Side-chain replacements in a nanobody designed against a bacterial ABM domain-containing protein

The target is a bacterial ABM domain-containing protein with the sequence: MFGRVGIIKHTGDTDEILKILRSKEDLFQSADGLISVTYIKISDSEFLGLSQWETKQDMENAASLVQEIMSNFMDKIAEPPMFKEGEIGYQFKK

The starting nanobody, numbered sequentially along its chain, is: QVQLQESGGGSVQAGGSLRLSCVASGSDIRGYLMDWYRQAPGKQRELVAGISSDGKIKYGDFVKGRFTISRDNAKNTVYLQMDSLKPEDTAVYYCAALGTEKSRIIGLYWGHGTQVTVSS

Computed backbone of the complex, before any changes:
């Protein structure tokens, strides 16, 4: 399993952007190899996305997903998002 | 570094047509999402149309079938055909590009804009 963290700083409103992202469940459902996505509000102008993938290749192949998500708030991006990615070393669900 | 140059703006009577072009330089746009935005004075910038690297197309609700986005990757160009223009379409139109590589965002670029003016 492979994971990616993205930190997005923006000039809009985090609650409004997260509302848009919640409306895209069909898009997430159709993404090959996507296991989960989590968004964390950091502030009114910043949020974090964490995605989990079956394989690194599935994640790297997801350009269409990234582009379609970003097309909804591209005009509000203050700086290029910071991305970090790696193998998932541990996950616990209760 | 990608540079975007819009052209094709101008003045037209209501009901008329214009074709906007956005020529990219500095990189091949094959892997890029290409969008058109517009902004009228005192209003927020809004999405007009977008075309993804794999050809998926999206329009703003106000377009209602009047505009058509297309891309010509061989010419490194994206187009916006605007038909049945209304005075409400008067705005500066901006080309925007979002580059991806291995689904990472590698760049986000904006053109300088082209003025469209629609007279009643």
């Amino acid at each position: 399993m492979f994971g990616r963290v993205g930190i997005i700083k923006h000039t809009g409103d985090t609650d409004e952007i997260l509302k848009i992202l919640r409306s895209k469940e069909d898009l997430f459902q159709s993404a090959d190899g996507l296991i989960s996505v989590t968004y964390i509000k950091i502030s009114d102008s910043e949020f974090l996305g964490l995605s989990q993938w079956e394989t690194k290749q599935d994640m790297e192949n997801a350009a269409s997903l990234v582009q379609e998500i970003m097309s909804n708030f591209m005009d509000k991006i203050a700086e290029p998002p910071m991305f970090k990615e790696g193998e998932i070393g541990y996950q616990f669900k209760k | 570094q990608v540079q975007l140059q819009e052209s094709g703006g101008g003045s037209v009577q209501a009901g008329g047509s214009l074709r906007l072009s956005c020529v990219a330089s500095g990189s091949d746009i094959r892997g890029y999402l290409m969008d058109w935005y517009r902004q009228a004075p005192g209003k927020q910038r809004e999405l007009v149309a977008g075309i993804s690297s794999d050809g998926k197309i999206k329009y703003g609700d106000f377009v209602k079938g009047r505009f058509t986005i297309s891309r010509d990757n061989a010419k490194n160009t994206v187009y916006l055909q605007m038909d049945s223009l209304k005075p409400e379409d008067t705005a500066v139109y901006y080309c925007a590009a979002l580059g991806t590589e291995k689904s990472r965002i590698i760049g986000l670029y904006w053109g300088h804009g082209t003025q469209v003016t629609v007279s009643s």

All structures and binding outcomes below are computed predictions, not measurements.

The first round makes the replacement I57T in CDR2 of the starting nanobody, which serves as the initial baseline. Of the two designs, neither is predicted to be the better binder. Neither isoleucine nor threonine keeps a steady contact with the target, so the smaller, more polar side chain has no evident interaction to gain or lose. The baseline is unchanged.

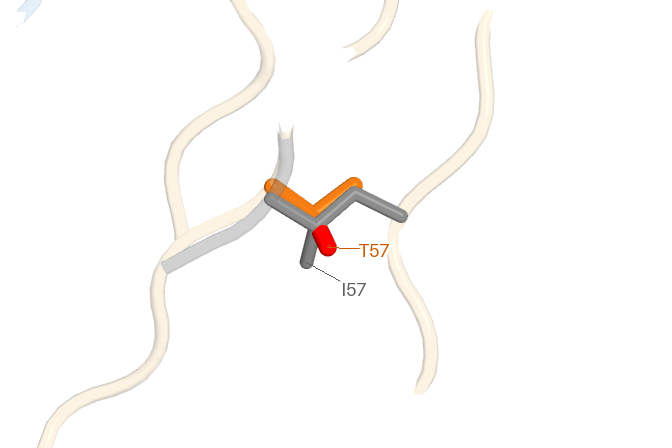
I57T, with the old side chain in gray and the new in orange; target residues, blue in other close-ups, are too distant to be drawn. The close-ups each come from a single predicted structure, whose polar contacts are dashed; the discussion ignores those that don't recur across predictions.

The next replacement, T100I in CDR3, seems to hurt predicted binding. The threonine both packs against and hydrogen-bonds to target Q67. Isoleucine touches target A63, V66 and Q67 but has no hydroxyl, and the backbone hydrogen bond from binder G31 to Q67 disappears as well. The added nonpolar contact probably cannot repay the loss of polar partners around this glutamine. T100 is retained.

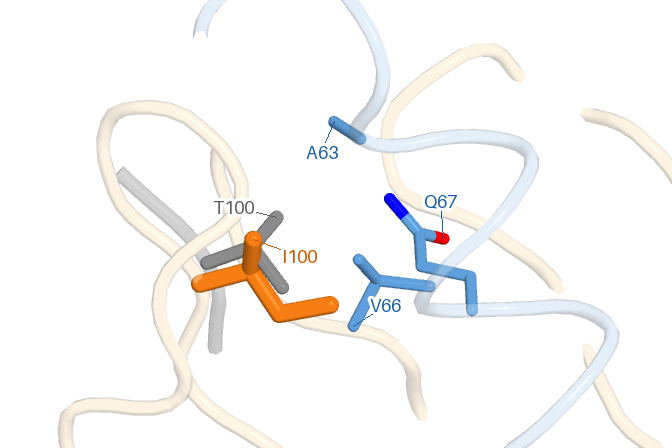
T100I beside target A63, V66 and Q67.

K56Y/I105F is likely, by prediction, to benefit binding relative to the baseline. In CDR2, binder K56 gives up a salt bridge to target E68, which the tyrosine only grazes. Binder K58 takes over that bridge and exchanges its hydrogen bond to target N72 for one to S71. In CDR3, phenylalanine keeps the isoleucine's contacts with target M70, P81 and F83 but loses V66. An aromatic ring plausibly suits this nonpolar patch, although the round cannot divide the credit between the replacements. Both enter the baseline.

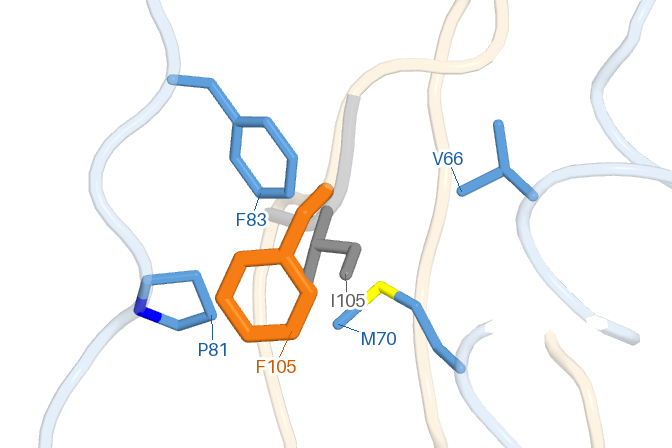
I105F among target V66, M70, P81 and F83.

D35A, in CDR1, can be thought of as a predicted upgrade to binding. The aspartate lies against target M74, whereas alanine makes no steady contact, and nearby binder L33 trades its contact with target S71 for one with M74. A carboxylate is costly to shield from water beside a methionine, so the gain may come from removing the charge and letting leucine meet that surface. A35 is carried forward.

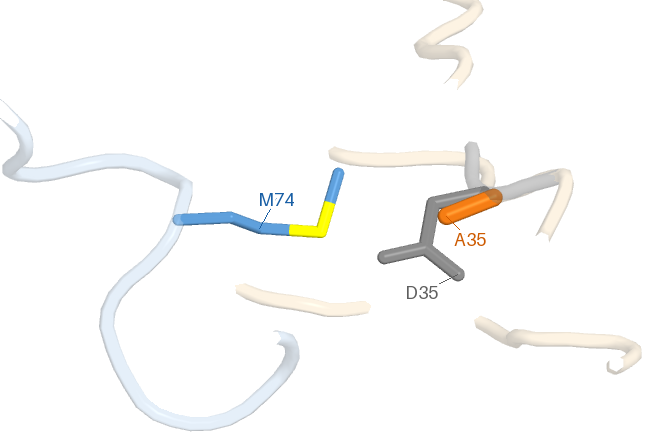
D35A next to target M74.

Engineered into the baseline, Y56H/F105I loosens modelled binding. Binder position 56 remains peripheral, with histidine brushing target S64 where tyrosine brushes E68. Isoleucine at 105 regains target V66 alongside M70, P81 and F83, but binder L33 leaves target M74 and binder R104 no longer rests on target E60. Either replacement could be responsible on this evidence, and neither is kept.

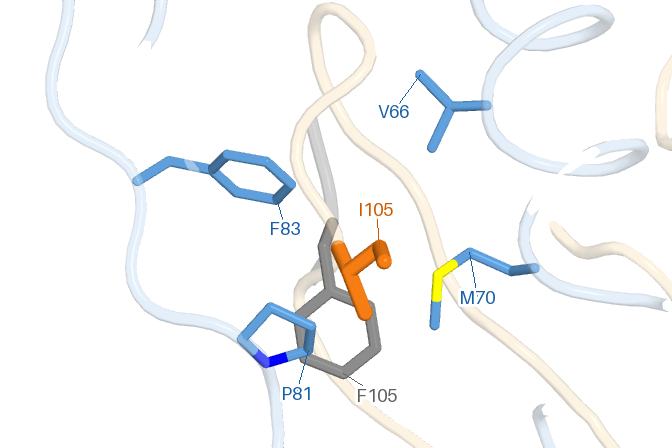
The F105I part of Y56H/F105I, with target V66, M70, P81 and F83.

Between the baseline and the E101R variant, the prediction finds no clearly better binder. This CDR3 position has no lasting contact with the target as either glutamate or arginine, which may be why even a charge reversal makes so little difference. The baseline keeps E101.

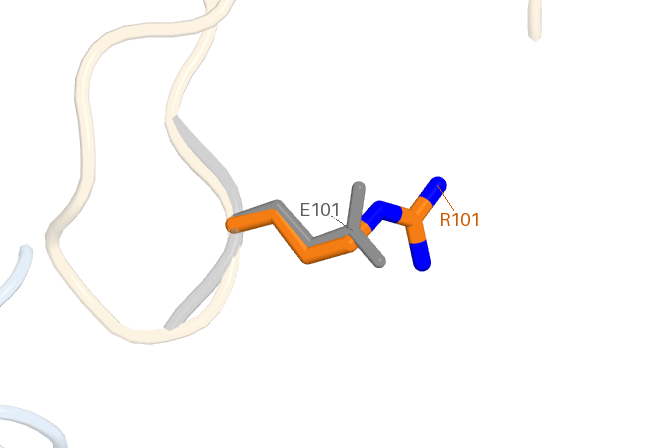
E101R, with no target residue near enough to be drawn.

F105I on its own appears to harm predicted binding. Isoleucine again reaches target V66 in addition to M70, P81 and F83, while binder R104 loses both its packing and its salt bridge with target E60. This round isolates position 105 and shows that phenylalanine is preferred in this baseline, even though it touches a narrower set of residues. The ring may fit the patch better, or hold the loop so that the neighbouring arginine can reach E60. F105 stays.

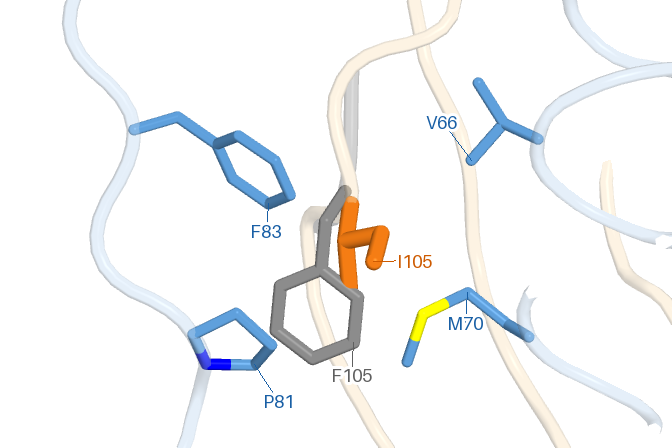
F105I alone, with target V66, M70, P81 and F83.

S52L, in CDR2, is expected to be strongly detrimental to binding relative to the baseline. The serine only skims target Q67, whereas leucine presses against S64, Q67 and E68 on the target helix. In CDR3, meanwhile, the T100 hydrogen bond to target Q67, the K102 contact with target E60 and the S103 backbone hydrogen bond to target R4 all disappear. The added bulk may shift how the nanobody sits, at the expense of that loop. The replacement is discarded.

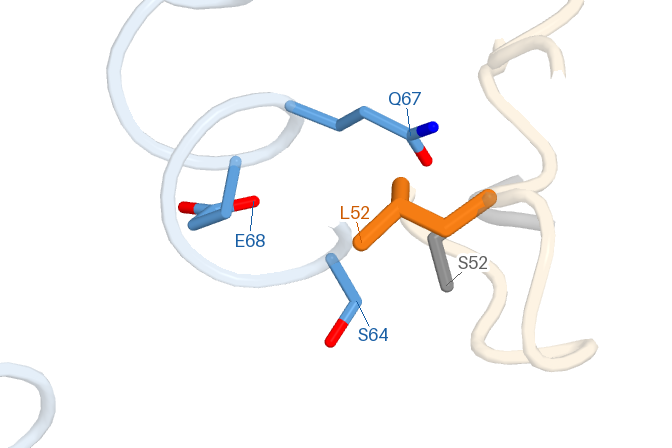
S52L against target S64, Q67 and E68.

The combination S52L/F105I can be regarded as neutral for predicted binding, although each replacement is harmful alone. Leucine makes the same helix contacts as before, and isoleucine touches target V66, M70 and F83 but not P81. This time the CDR3 contacts lost with S52L alone survive, and binder K102 gains a backbone hydrogen bond to target R4, though binder R104 loses target E60. The smaller residue at 105 may give the nanobody room to accommodate the leucine, so that the two costs do not add. With no net gain, the baseline stands.

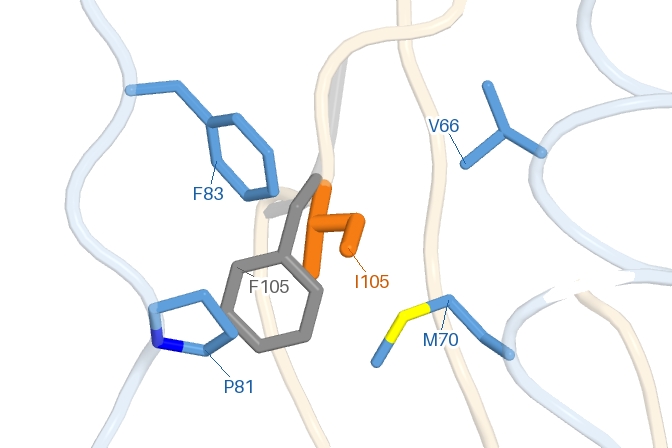
The F105I part of S52L/F105I, with target V66, M70, P81 and F83.

Introduced into the baseline, L33V/R104S greatly weakens predicted binding. Binder L33 normally lies against target Q67 and M74, and binder R104 forms salt bridges with target E60 and E85 despite the like charge of target K56 nearby. The variant cannot be placed reliably on the target, so its contacts are unknown. Valine shortens the nonpolar reach and serine removes the positive charge, and either or both could account for the loss. Neither is adopted.

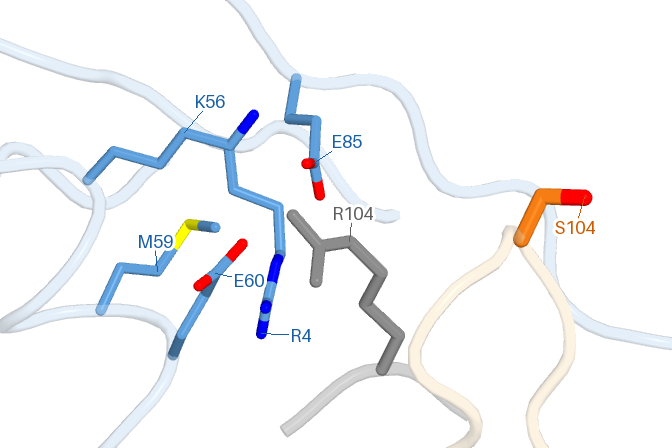
R104S, with the variant laid onto the baseline pose, near target R4, K56, M59, E60 and E85.

Of the baseline and the S103F variant, the better predicted binder is by far the baseline. This CDR3 serine hydrogen-bonds to the backbone of target M59 and A62. Phenylalanine keeps the backbone hydrogen bond to target R4 and packs against R4, M59, A62 and V66, but the bonds to M59 and A62 are gone, as is the salt bridge from binder R104 to target E60. The site appears to suit a small hydroxyl group that can approach the target's main chain closely. S103 is retained.

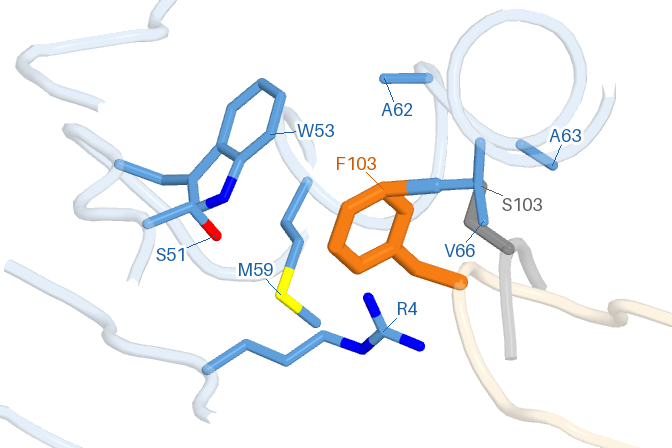
S103F among target residues including R4, M59, A62 and V66.

S103Y seems to hurt modelled binding severely. Tyrosine makes the same contacts as phenylalanine, and binder R104 again loses target E60, along with its packing against target E85. Restoring a hydroxyl does not restore the serine's bonds to the helix backbone, presumably because the group now sits at the far end of a large ring. The baseline is unchanged.

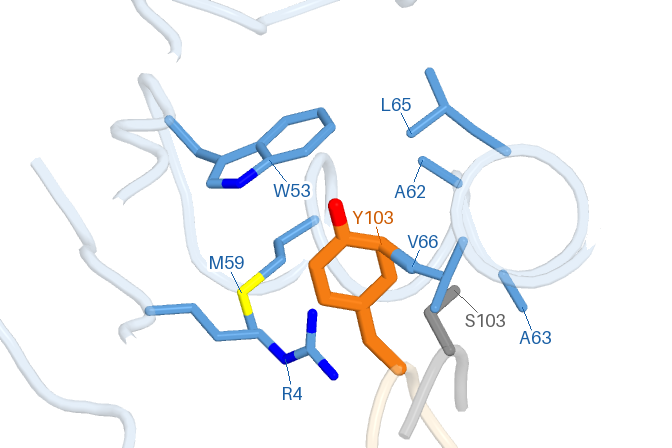
S103Y among target residues including R4, M59, A62 and V66.

S103W is predicted to be highly detrimental relative to the baseline. Tryptophan spreads over target M59, E60, A62, A63 and V66, yet it too lacks the hydrogen bonds to M59 and A62, and both K102 and R104 of the binder lose target E60. The aromatic replacements thus agree in suggesting that broader packing here cannot make up for disrupting the loop's polar contacts. The serine stays.

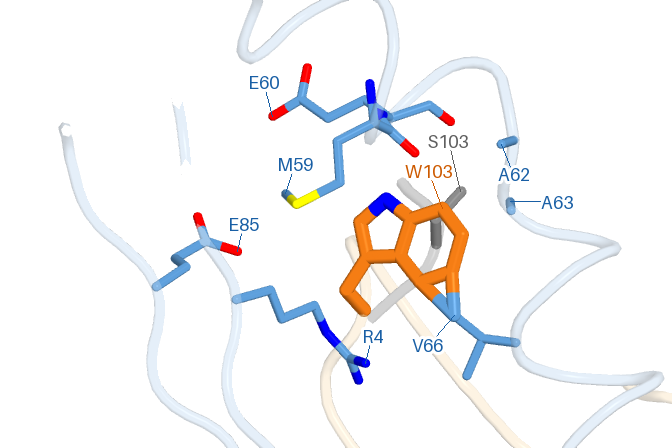
S103W with target R4, M59, E60, A62, A63, V66 and E85.

K102Q, also in CDR3, amounts to a large downgrade in computed binding. The lysine rests against target E60, whereas glutamine finds no steady partner. No salt bridge is modelled for this lysine, but its long chain and positive charge may still complement the acidic surface. That lost contact does not fully explain so large an effect. K102 is kept.

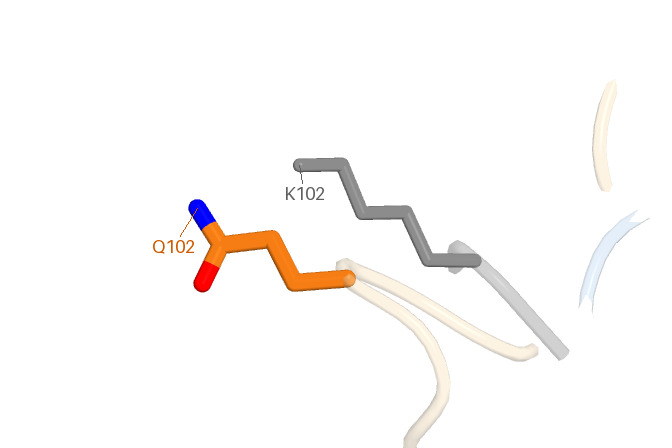
K102Q, with the baseline binder laid onto the new pose and no target residue close enough to be drawn.

Built into the baseline, L33Q/F105W sharply loosens predicted binding. No dependable pose emerges, so only the old contacts offer guidance. Glutamine puts a polar amide where leucine meets target Q67 and M74, and tryptophan may be too large for the place phenylalanine occupies on target M70, P81 and F83. The two effects cannot be separated, and both replacements are dropped.

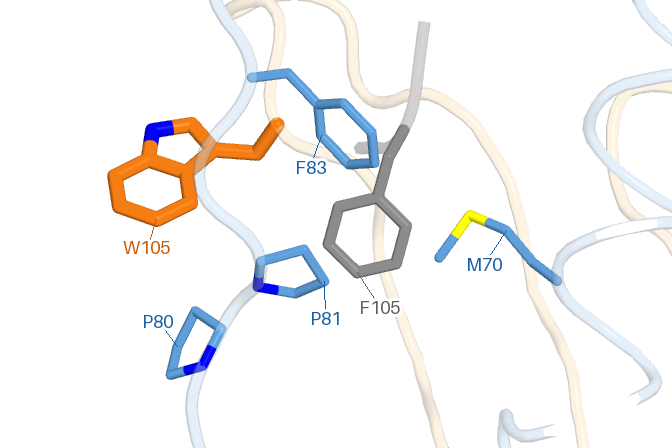
F105W, with the variant laid onto the baseline pose, beside target M70, P80, P81 and F83.

When I57T is made in the present baseline, the better predicted binder of the two is the variant. As in the first round, where the same replacement is neutral, neither side chain has a steady contact with the target, so the contacts do not explain the gain. An indirect effect on CDR2, where the adjacent residue is now Y56, is one possibility. T57 is carried forward.

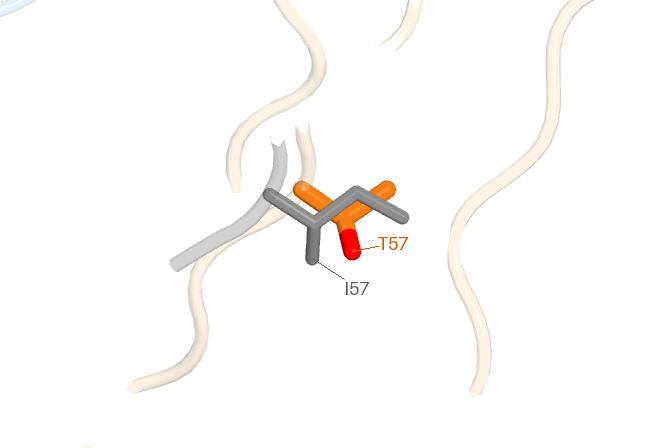
I57T in the later baseline, with no target residue near enough to be drawn.

The best design overall carries D35A/K56Y/I57T/I105F, has a confidently modelled interface and is predicted to bind far better than the starting nanobody. Its sequence is: QVQLQESGGGSVQAGGSLRLSCVASGSDIRGYLMAWYRQAPGKQRELVAGISSDGYTKYGDFVKGRFTISRDNAKNTVYLQMDSLKPEDTAVYYCAALGTEKSRFIGLYWGHGTQVTVSS

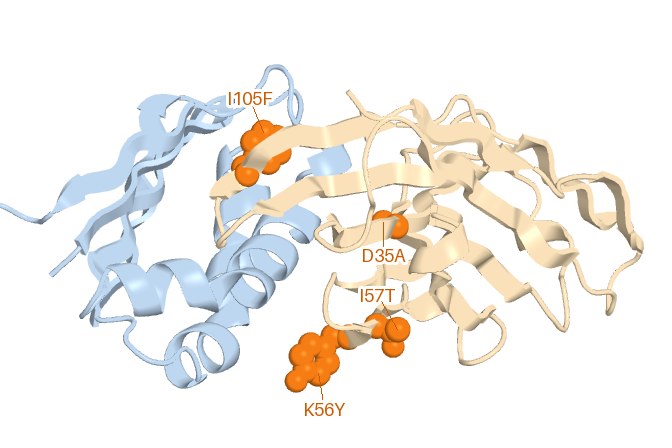
The final complex, with the target in pale blue, the binder in pale orange and the side chains that differ from the start as orange spheres.

The predictions favor a binder that covers the target's nonpolar surface with nonpolar side chains of suitable size. Binder F105 lies on target M70, P81 and F83, while binder L33, L98 and L108 gather around target M74, where alanine at binder position 35 is preferred to aspartate. The polar part of the site calls for specific partners. Target Q67 takes hydrogen bonds from binder G31, S53 and T100, and target E68 pairs with binder K58. Near target R4, M59, E60 and E85, the favored arrangement is a small serine at binder position 103 between the positive side chains of K102 and R104.

The predictions disfavor aromatic bulk at binder position 103, isoleucine in place of the hydroxyl-bearing T100, glutamine in place of K102, and leucine at 52 while F105 is present. Paired replacements involving L33 together with R104 or F105 also fare poorly. Binder positions 57 and 101 lie outside the contact surface and tolerate the changes tried, with threonine favored at 57 only in the later baseline. Against this target, extra contact tends not to pay when it displaces existing hydrogen bonds or salt bridges.